# Changing a minibinder against a HIT domain-containing protein

The surface this binder covers is a helix near the C-terminal end of the target sequence, together with a few neighbouring loops. Alanines and glycines run along the helix, with glutamines, a threonine and aromatic residues around them. The target is a HIT domain-containing protein from the Terrabacteria group, and the binder is a helical miniprotein of 63 residues.

Target sequence: MPDECSLCHPDLAPKLMTSEAWMLILNHNQNLLGKCFLALNRHLEAVTALTTEEWLDLQVHLRRATDMLISAFQPDHFNYAFLQNQDRHVHLHIMPRYAAPRTFGGSTFIDPDYPSHYAVPAPVHRLPTGQFAALAGYLQQRLQ

Starting binder: PELTIEEIVDQLFQEVKELYEEDDPEGAEEILEDYLEKNADNYDTAARILARVYEKLEEDDLI

The predicted pose of the binder on its target:
């Protein structure tokens, strides 16, 4: 695995779940409440090189991740994207979208561009370490 | 005697509740962050405990 790939060495980001082929990781930037991504368990840079088994496993676990977010925050819409502009390791962004504010842990989360394209670059909303861990724990309880 | 998960949640909640009532949310966050650091080997369990603490704070209108 390439030494410079952070997704090959995901020690810095807690995993919400792992599957045969994918790991679900909560974004440190919570500009969109619950924003996360599914990263492939092996280093691969071309989405078109995913195996059939990896695609099928993605279908199952994308559904689970989406249902988790629906249970947690009832988003109004979802954007899904393979971008890989900075991190070439295959990962699918999961961006919940909100027509109205949500609250978690005493913080308010607003999607000001809804229903238009999400902001690029993403505005920064980093949570205190304890609140971020609480968000991860809250979401994990809703995976089942 | 060892504390149950429920007892840990209640203990942490009482500590941070006092700080929120005193308008010291930074002090409350320090307590929760210290708990995570001391329990890093069981991050998933610690995260669930903290989620419960925040839920109790919300139920009491402290946040």

Every structure and outcome here is computed, and none comes from a binding experiment. Each mutant is built from the best design so far and compared with it, and all changes are in the binder.

At the outset, the binder's second helix lies against the target around Pro128 to Ala133. Its third helix follows the target helix from Gly130 to Gln140, and its last residue, Ile63, rests on the target's Gly105 and Gly106.

## A47Q

If I had to sum up the prediction for A47Q in a word, it'd be worse, and by a lot. The binder's Ala47, in the third helix, sits against the target's Ala133. With glutamine there, the model cannot place the binder reliably. Contact between two alanines suggests closely spaced helices, so the longer side chain probably has no room.

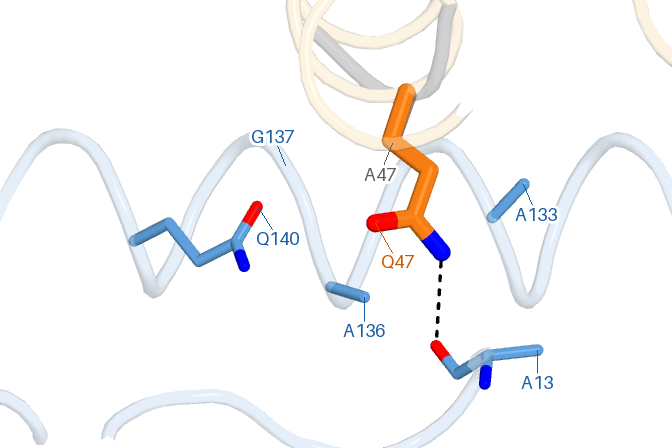
A47Q near the target's Ala133, Ala136 and Gly137, with the old side chain gray, the new one orange and target residues blue. Here and below, any dashes link polar atoms that lie close in one sampled model; the description keeps to bonds found in a majority of the models.

## Y43N and Y54R

On this prediction, Y43N with Y54R would make binding much weaker. The binder's Tyr43 covers the target's Pro14 and Ala133, while its Tyr54, further along the third helix, covers the target's Gly105, Gln131 and Ala134. The mutant has no dependable binding position. Flat rings suit such small residues, and a short amide and a flexible cation may be poor substitutes, though I can't divide the blame.

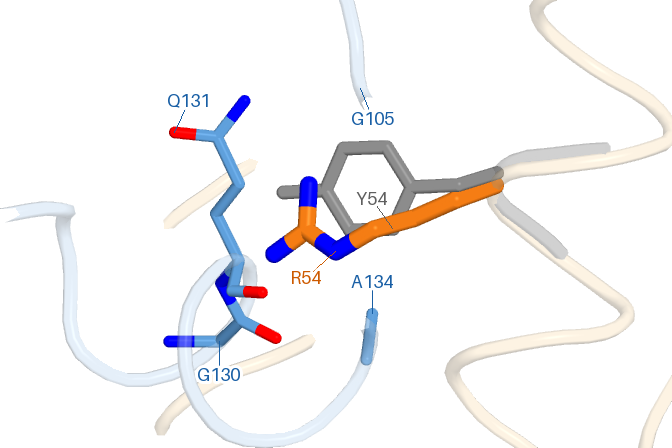
Y54R, laid onto the earlier design's pose, beside the target's Gly105, Gln131 and Ala134.

## Y43K and D44E

The Y43K, D44E mutant shows greatly reduced predicted binding. Lysine removes the ring lying against the target's Pro14 and Ala133, and glutamate lengthens the binder's Asp44, which hydrogen-bonds to the target's Gln140. No convincing complex emerges. Losing Tyr43 is common to this mutant and the previous one, which hints that it matters, but both carry another change.

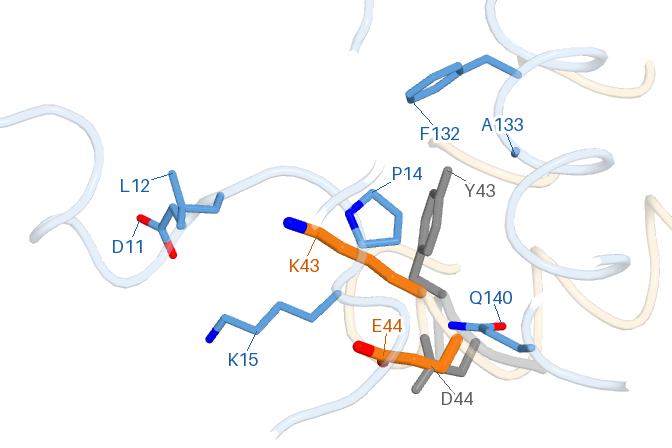
Y43K and D44E with the target's Pro14, Lys15, Ala133 and Gln140.

## D44S and A47L

In a word, the forecast for D44S with A47L is worse, again by a wide margin. Serine shortens the binder side chain that reaches the target's Gln140, and leucine adds bulk opposite the target's Ala133. The binder's placement becomes uncertain. Given A47Q, crowding at position 47 is a plausible cause, but this pair cannot tell us what serine does alone.

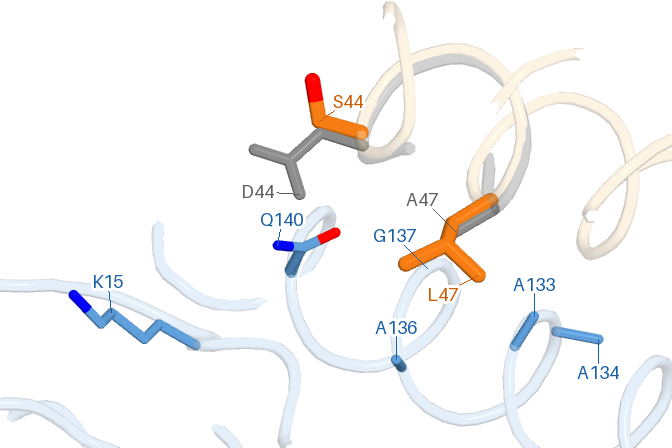
D44S and A47L, laid onto the earlier design's pose, near the target's Ala133, Gly137 and Gln140.

## A47D

A47D would make binding far weaker, going by the model. The small methyl group touching the target's Ala133 becomes a carboxylate, and no trustworthy arrangement is found. Aspartate is short but still larger than alanine, and burying its charge against a nonpolar patch would likely add to the cost.

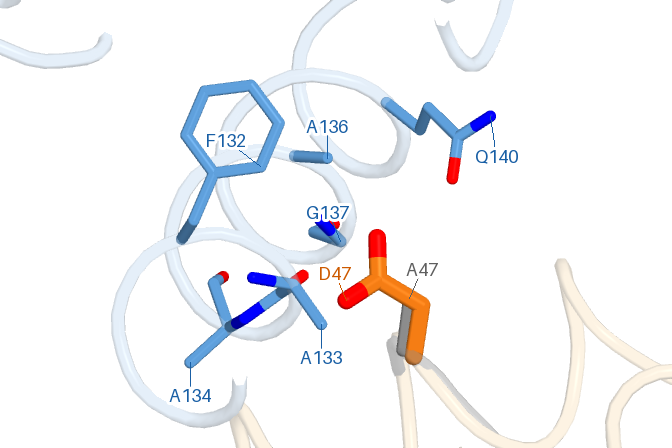
A47D, laid onto the earlier design's pose, facing the target's Ala133, Ala134 and Gly137.

## E33L and Y54N

The mutant carrying E33L and Y54N shows sharply reduced binding in the prediction. The binder's Glu33, in the second helix, leans on the target's Thr129, and its Tyr54 spans the target's Gly105, Gln131 and Ala134. The model gives no reliable replacement for these contacts. Asparagine cannot cover as much surface as a ring, although leucine at 33 could also be responsible.

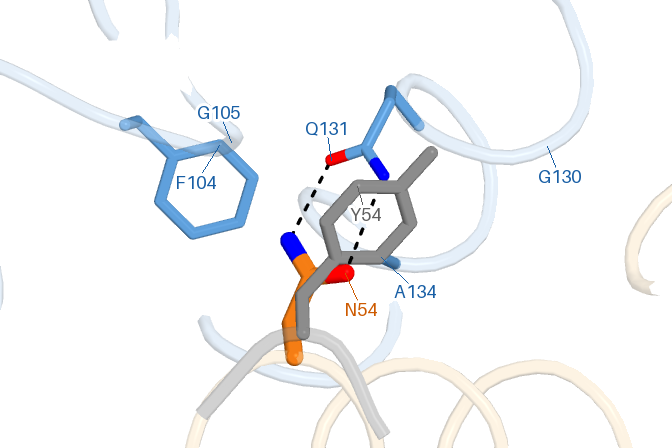
Y54N beside the target's Gly105, Gly130, Gln131 and Ala134.

## R48Q and Y54F

My one-word summary of the prediction for R48Q with Y54F is better. The binder's Arg48, in the third helix, only grazes the target's Gly137 and Gln141, whereas glutamine settles against both. Phe54 keeps the tyrosine's contacts with the target's Gly105, Gln131 and Ala134, so the hydroxyl looks dispensable.

A shorter, neutral side chain may fit more snugly at 48, and a plain ring may be easier to bury at 54. The gain belongs to the pair, which replaces the starting sequence as the best design so far.

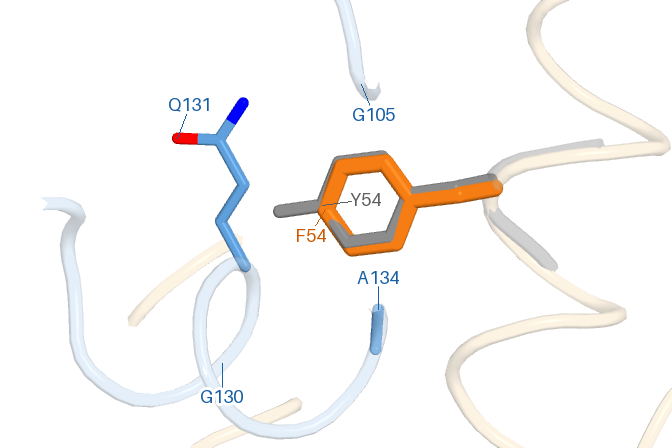
Y54F with the target's Gly105, Gly130, Gln131 and Ala134.

## A47H

By this calculation, A47H would make binding much weaker. A ring replaces the methyl group against the target's Ala133, and the binder no longer has a well-defined position. Amide, hydrophobic, acidic and aromatic replacements have now all fared badly here, which points to size as the shared problem.

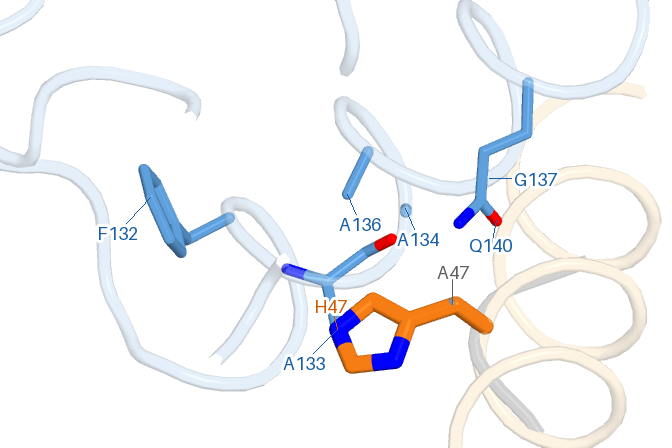
A47H, laid onto the earlier design's pose, near the target's Ala133, Ala136 and Gly137.

## E29S and L50G

The E29S, L50G mutant shows a large drop in computed binding. The binder's Glu29, in the second helix, touches the target's Pro128 and hydrogen-bonds to the backbone of Thr129 and Gly130. The binder's Leu50, in the third helix, covers the target's Gly130 and Ala134.

The mutant yields no credible complex. Serine is probably too short to reach that backbone, while glycine removes a hydrophobic contact and tends to destabilize helices. Either could be enough.

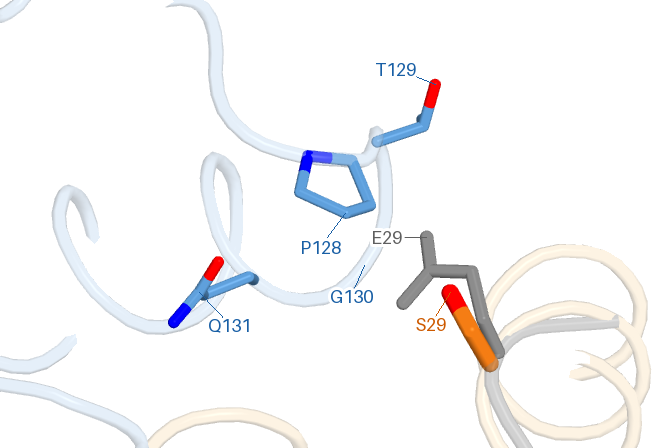
E29S, laid onto the earlier design's pose, by the target's Pro128, Thr129 and Gly130.

## Q48N

If Q48N gets one word, the prediction says neutral. The binder's Gln48 rests against the target's Gly137 and Gln141, while the shorter asparagine forms a hydrogen bond to Gln141 instead. Losing some surface contact and gaining a polar one seems a roughly even trade. Gln48 stays.

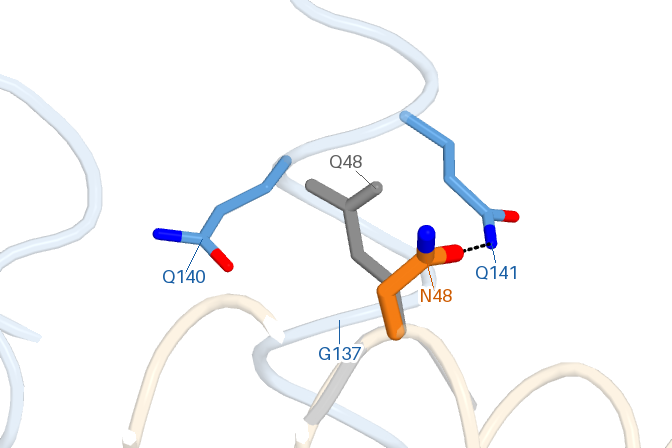
Q48N with the target's Gly137, Gln140 and Gln141.

## Q48Y and F54Y

On this prediction, Q48Y with F54Y would make binding weaker. The binder's Tyr48 still touches the target's Gln141 but loses Gly137. Restoring tyrosine at 54 leaves the contacts with the target's Gly105, Gln131 and Ala134 as they were. A poorer fit at 48 is the visible difference, though a cost from the returning hydroxyl cannot be excluded. Neither change is kept.

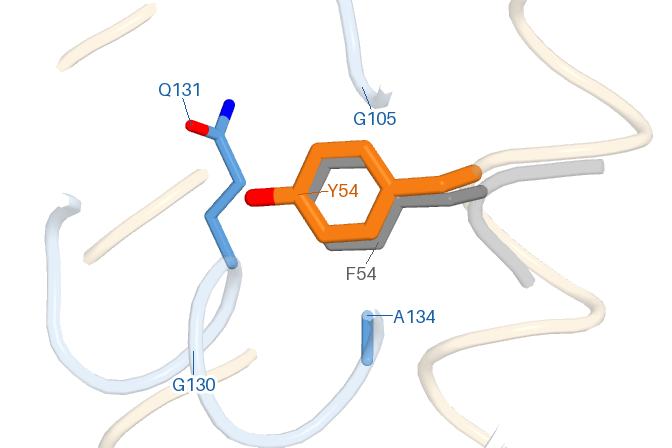
F54Y against the target's Gly105, Gly130, Gln131 and Ala134.

## D44S

The D44S mutant shows improved predicted binding. Both aspartate and serine hydrogen-bond to the target's Gln140, so the contacts alone don't explain the gain. Perhaps a small, neutral side chain makes that bond with less cost in shedding water.

This also suggests that leucine was the trouble in the earlier D44S, A47L pair, although that was built on the starting sequence. Ser44 joins the best design so far.

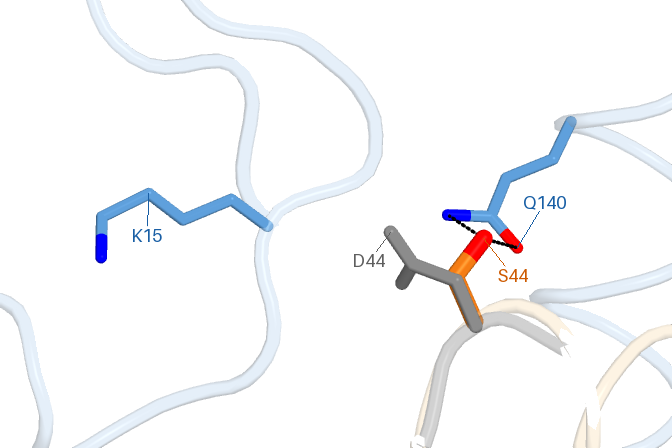
D44S beside the target's Lys15 and Gln140.

## E29S and E33L

Summed up in a word, E29S with E33L is predicted to be worse, and heavily so. In the best design so far, the binder's Glu29 touches the target's Pro128 and Gly130 and hydrogen-bonds to the backbone of Gly130 and Gln131. The binder's Glu33 lies against the target's Thr129. With both replaced, the model cannot settle on a complex.

Backbone NH groups at the start of a helix are good partners for a carboxylate, so I suspect the loss of Glu29. Neither change has been tested alone, however.

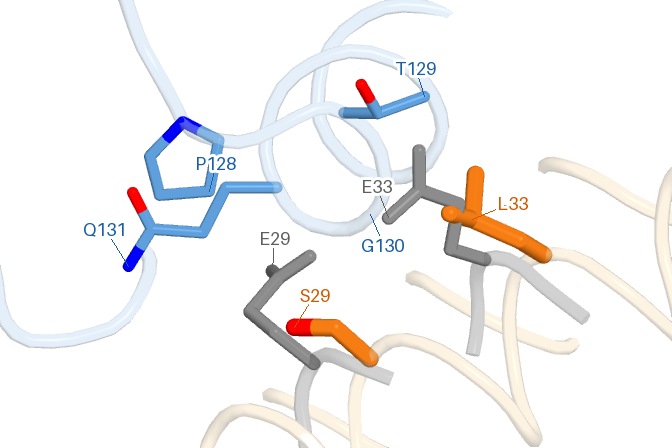
E29S and E33L near the target's Pro128, Thr129, Gly130 and Gln131.

## L32F and A51T

According to the model, L32F with A51T would make binding stronger. The binder's Leu32, in the second helix, hardly reaches the target's Gly130, while phenylalanine makes proper contact. Its Ala51, in the third helix, lies against the target's Ala134, Gly137 and Tyr138. Threonine keeps touching Gly137 and Tyr138 and adds hydrogen bonds to the backbone of Ala134 and Tyr138.

Glycine leaves an open spot that a ring can cover, and a small hydroxyl side chain can reach nearby backbone. Both changes plausibly contribute, and they go together into the best design so far.

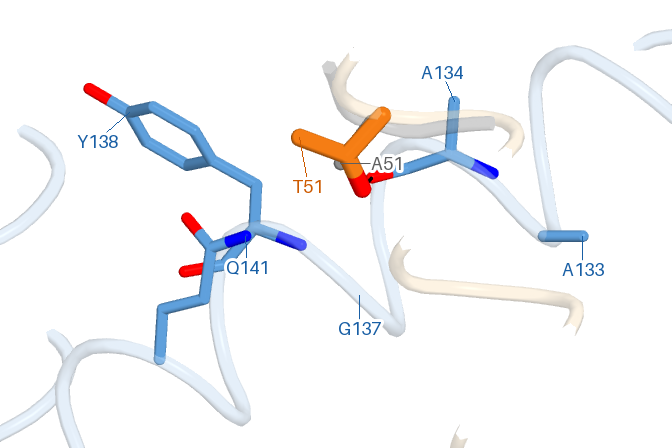
A51T with the target's Ala134, Gly137 and Tyr138.

## L50I and T51G

The L50I, T51G mutant shows much reduced binding in the computation. At binder position 50, isoleucine keeps leucine's contact with the target's Ala134 but loses Gly130. Glycine at 51 gives up threonine's hydrogen bonds and its contacts with the target's Gly137 and Tyr138, and merely brushes Ala134. The middle of the interface thins out at adjacent positions, which probably explains the drop. Leu50 and Thr51 stay.

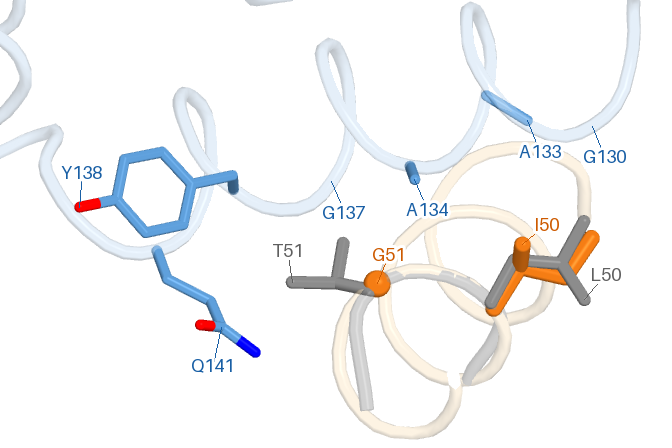
L50I and T51G opposite the target's Gly130, Ala134, Gly137 and Tyr138.

## E30K

The word for E30K, as predicted, is neutral. Neither glutamate nor lysine at this position in the binder's second helix makes a lasting contact with the target, which likely explains why reversing the charge matters so little. Glu30 stays.

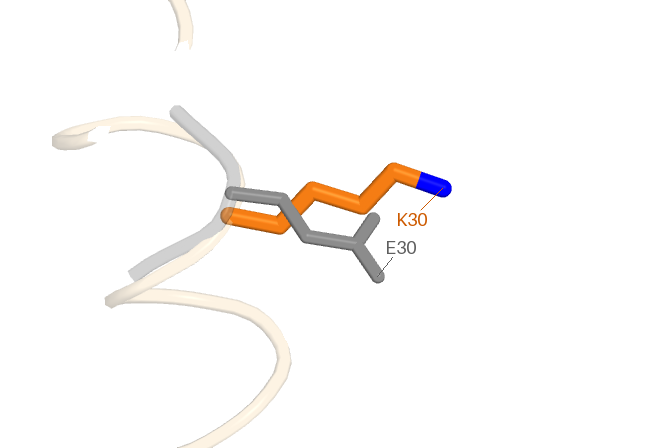
E30K, with no target residue close enough to be drawn.

## The resulting design

The best design overall carries L32F, D44S, R48Q, A51T and Y54F. It is predicted to bind far better than the starting sequence, and its interface is modelled with confidence.

Final binder: PELTIEEIVDQLFQEVKELYEEDDPEGAEEIFEDYLEKNADNYSTAAQILTRVFEKLEEDDLI

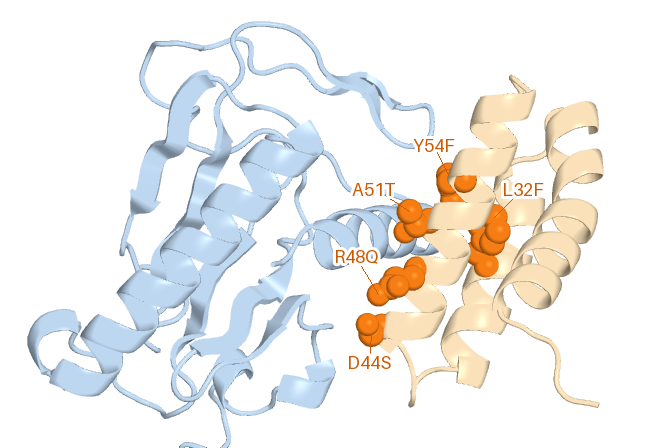
The whole final complex, with the target pale blue, the binder pale orange and side chains that differ from the start as orange spheres.

## What this target wants from a binder

The predictions favor a close fit along the target's small helix residues. The clearest requirement is alanine at binder position 47, opposite the target's Ala133, where every larger side chain tried fares badly. Nearby, they favor Thr51 for reaching the target's backbone and Leu50 for covering its Gly130 and Ala134.

Around that centre, the favored design places flat rings on small target residues: Phe32 on Gly130, Tyr43 on Pro14 and Ala133, and Phe54 on Gly105, Gly130, Gln131 and Ala134. The binder's Leu36 and Ile63 add hydrophobic contacts but are untested.

At one end of the target helix, the predictions favor keeping the binder's Glu29 for backbone hydrogen bonds, with Glu33 alongside. At the other, they favor modest, neutral polar groups: serine at 44 for the target's Gln140, and glutamine or asparagine at 48 for its Gln141.

They argue against bulk at 47, glycine at 50 or 51, losing the rings at 43 or 54, and replacing the glutamates at 29 and 33. Apart from position 47, those warnings come from paired changes, so the individual costs remain uncertain.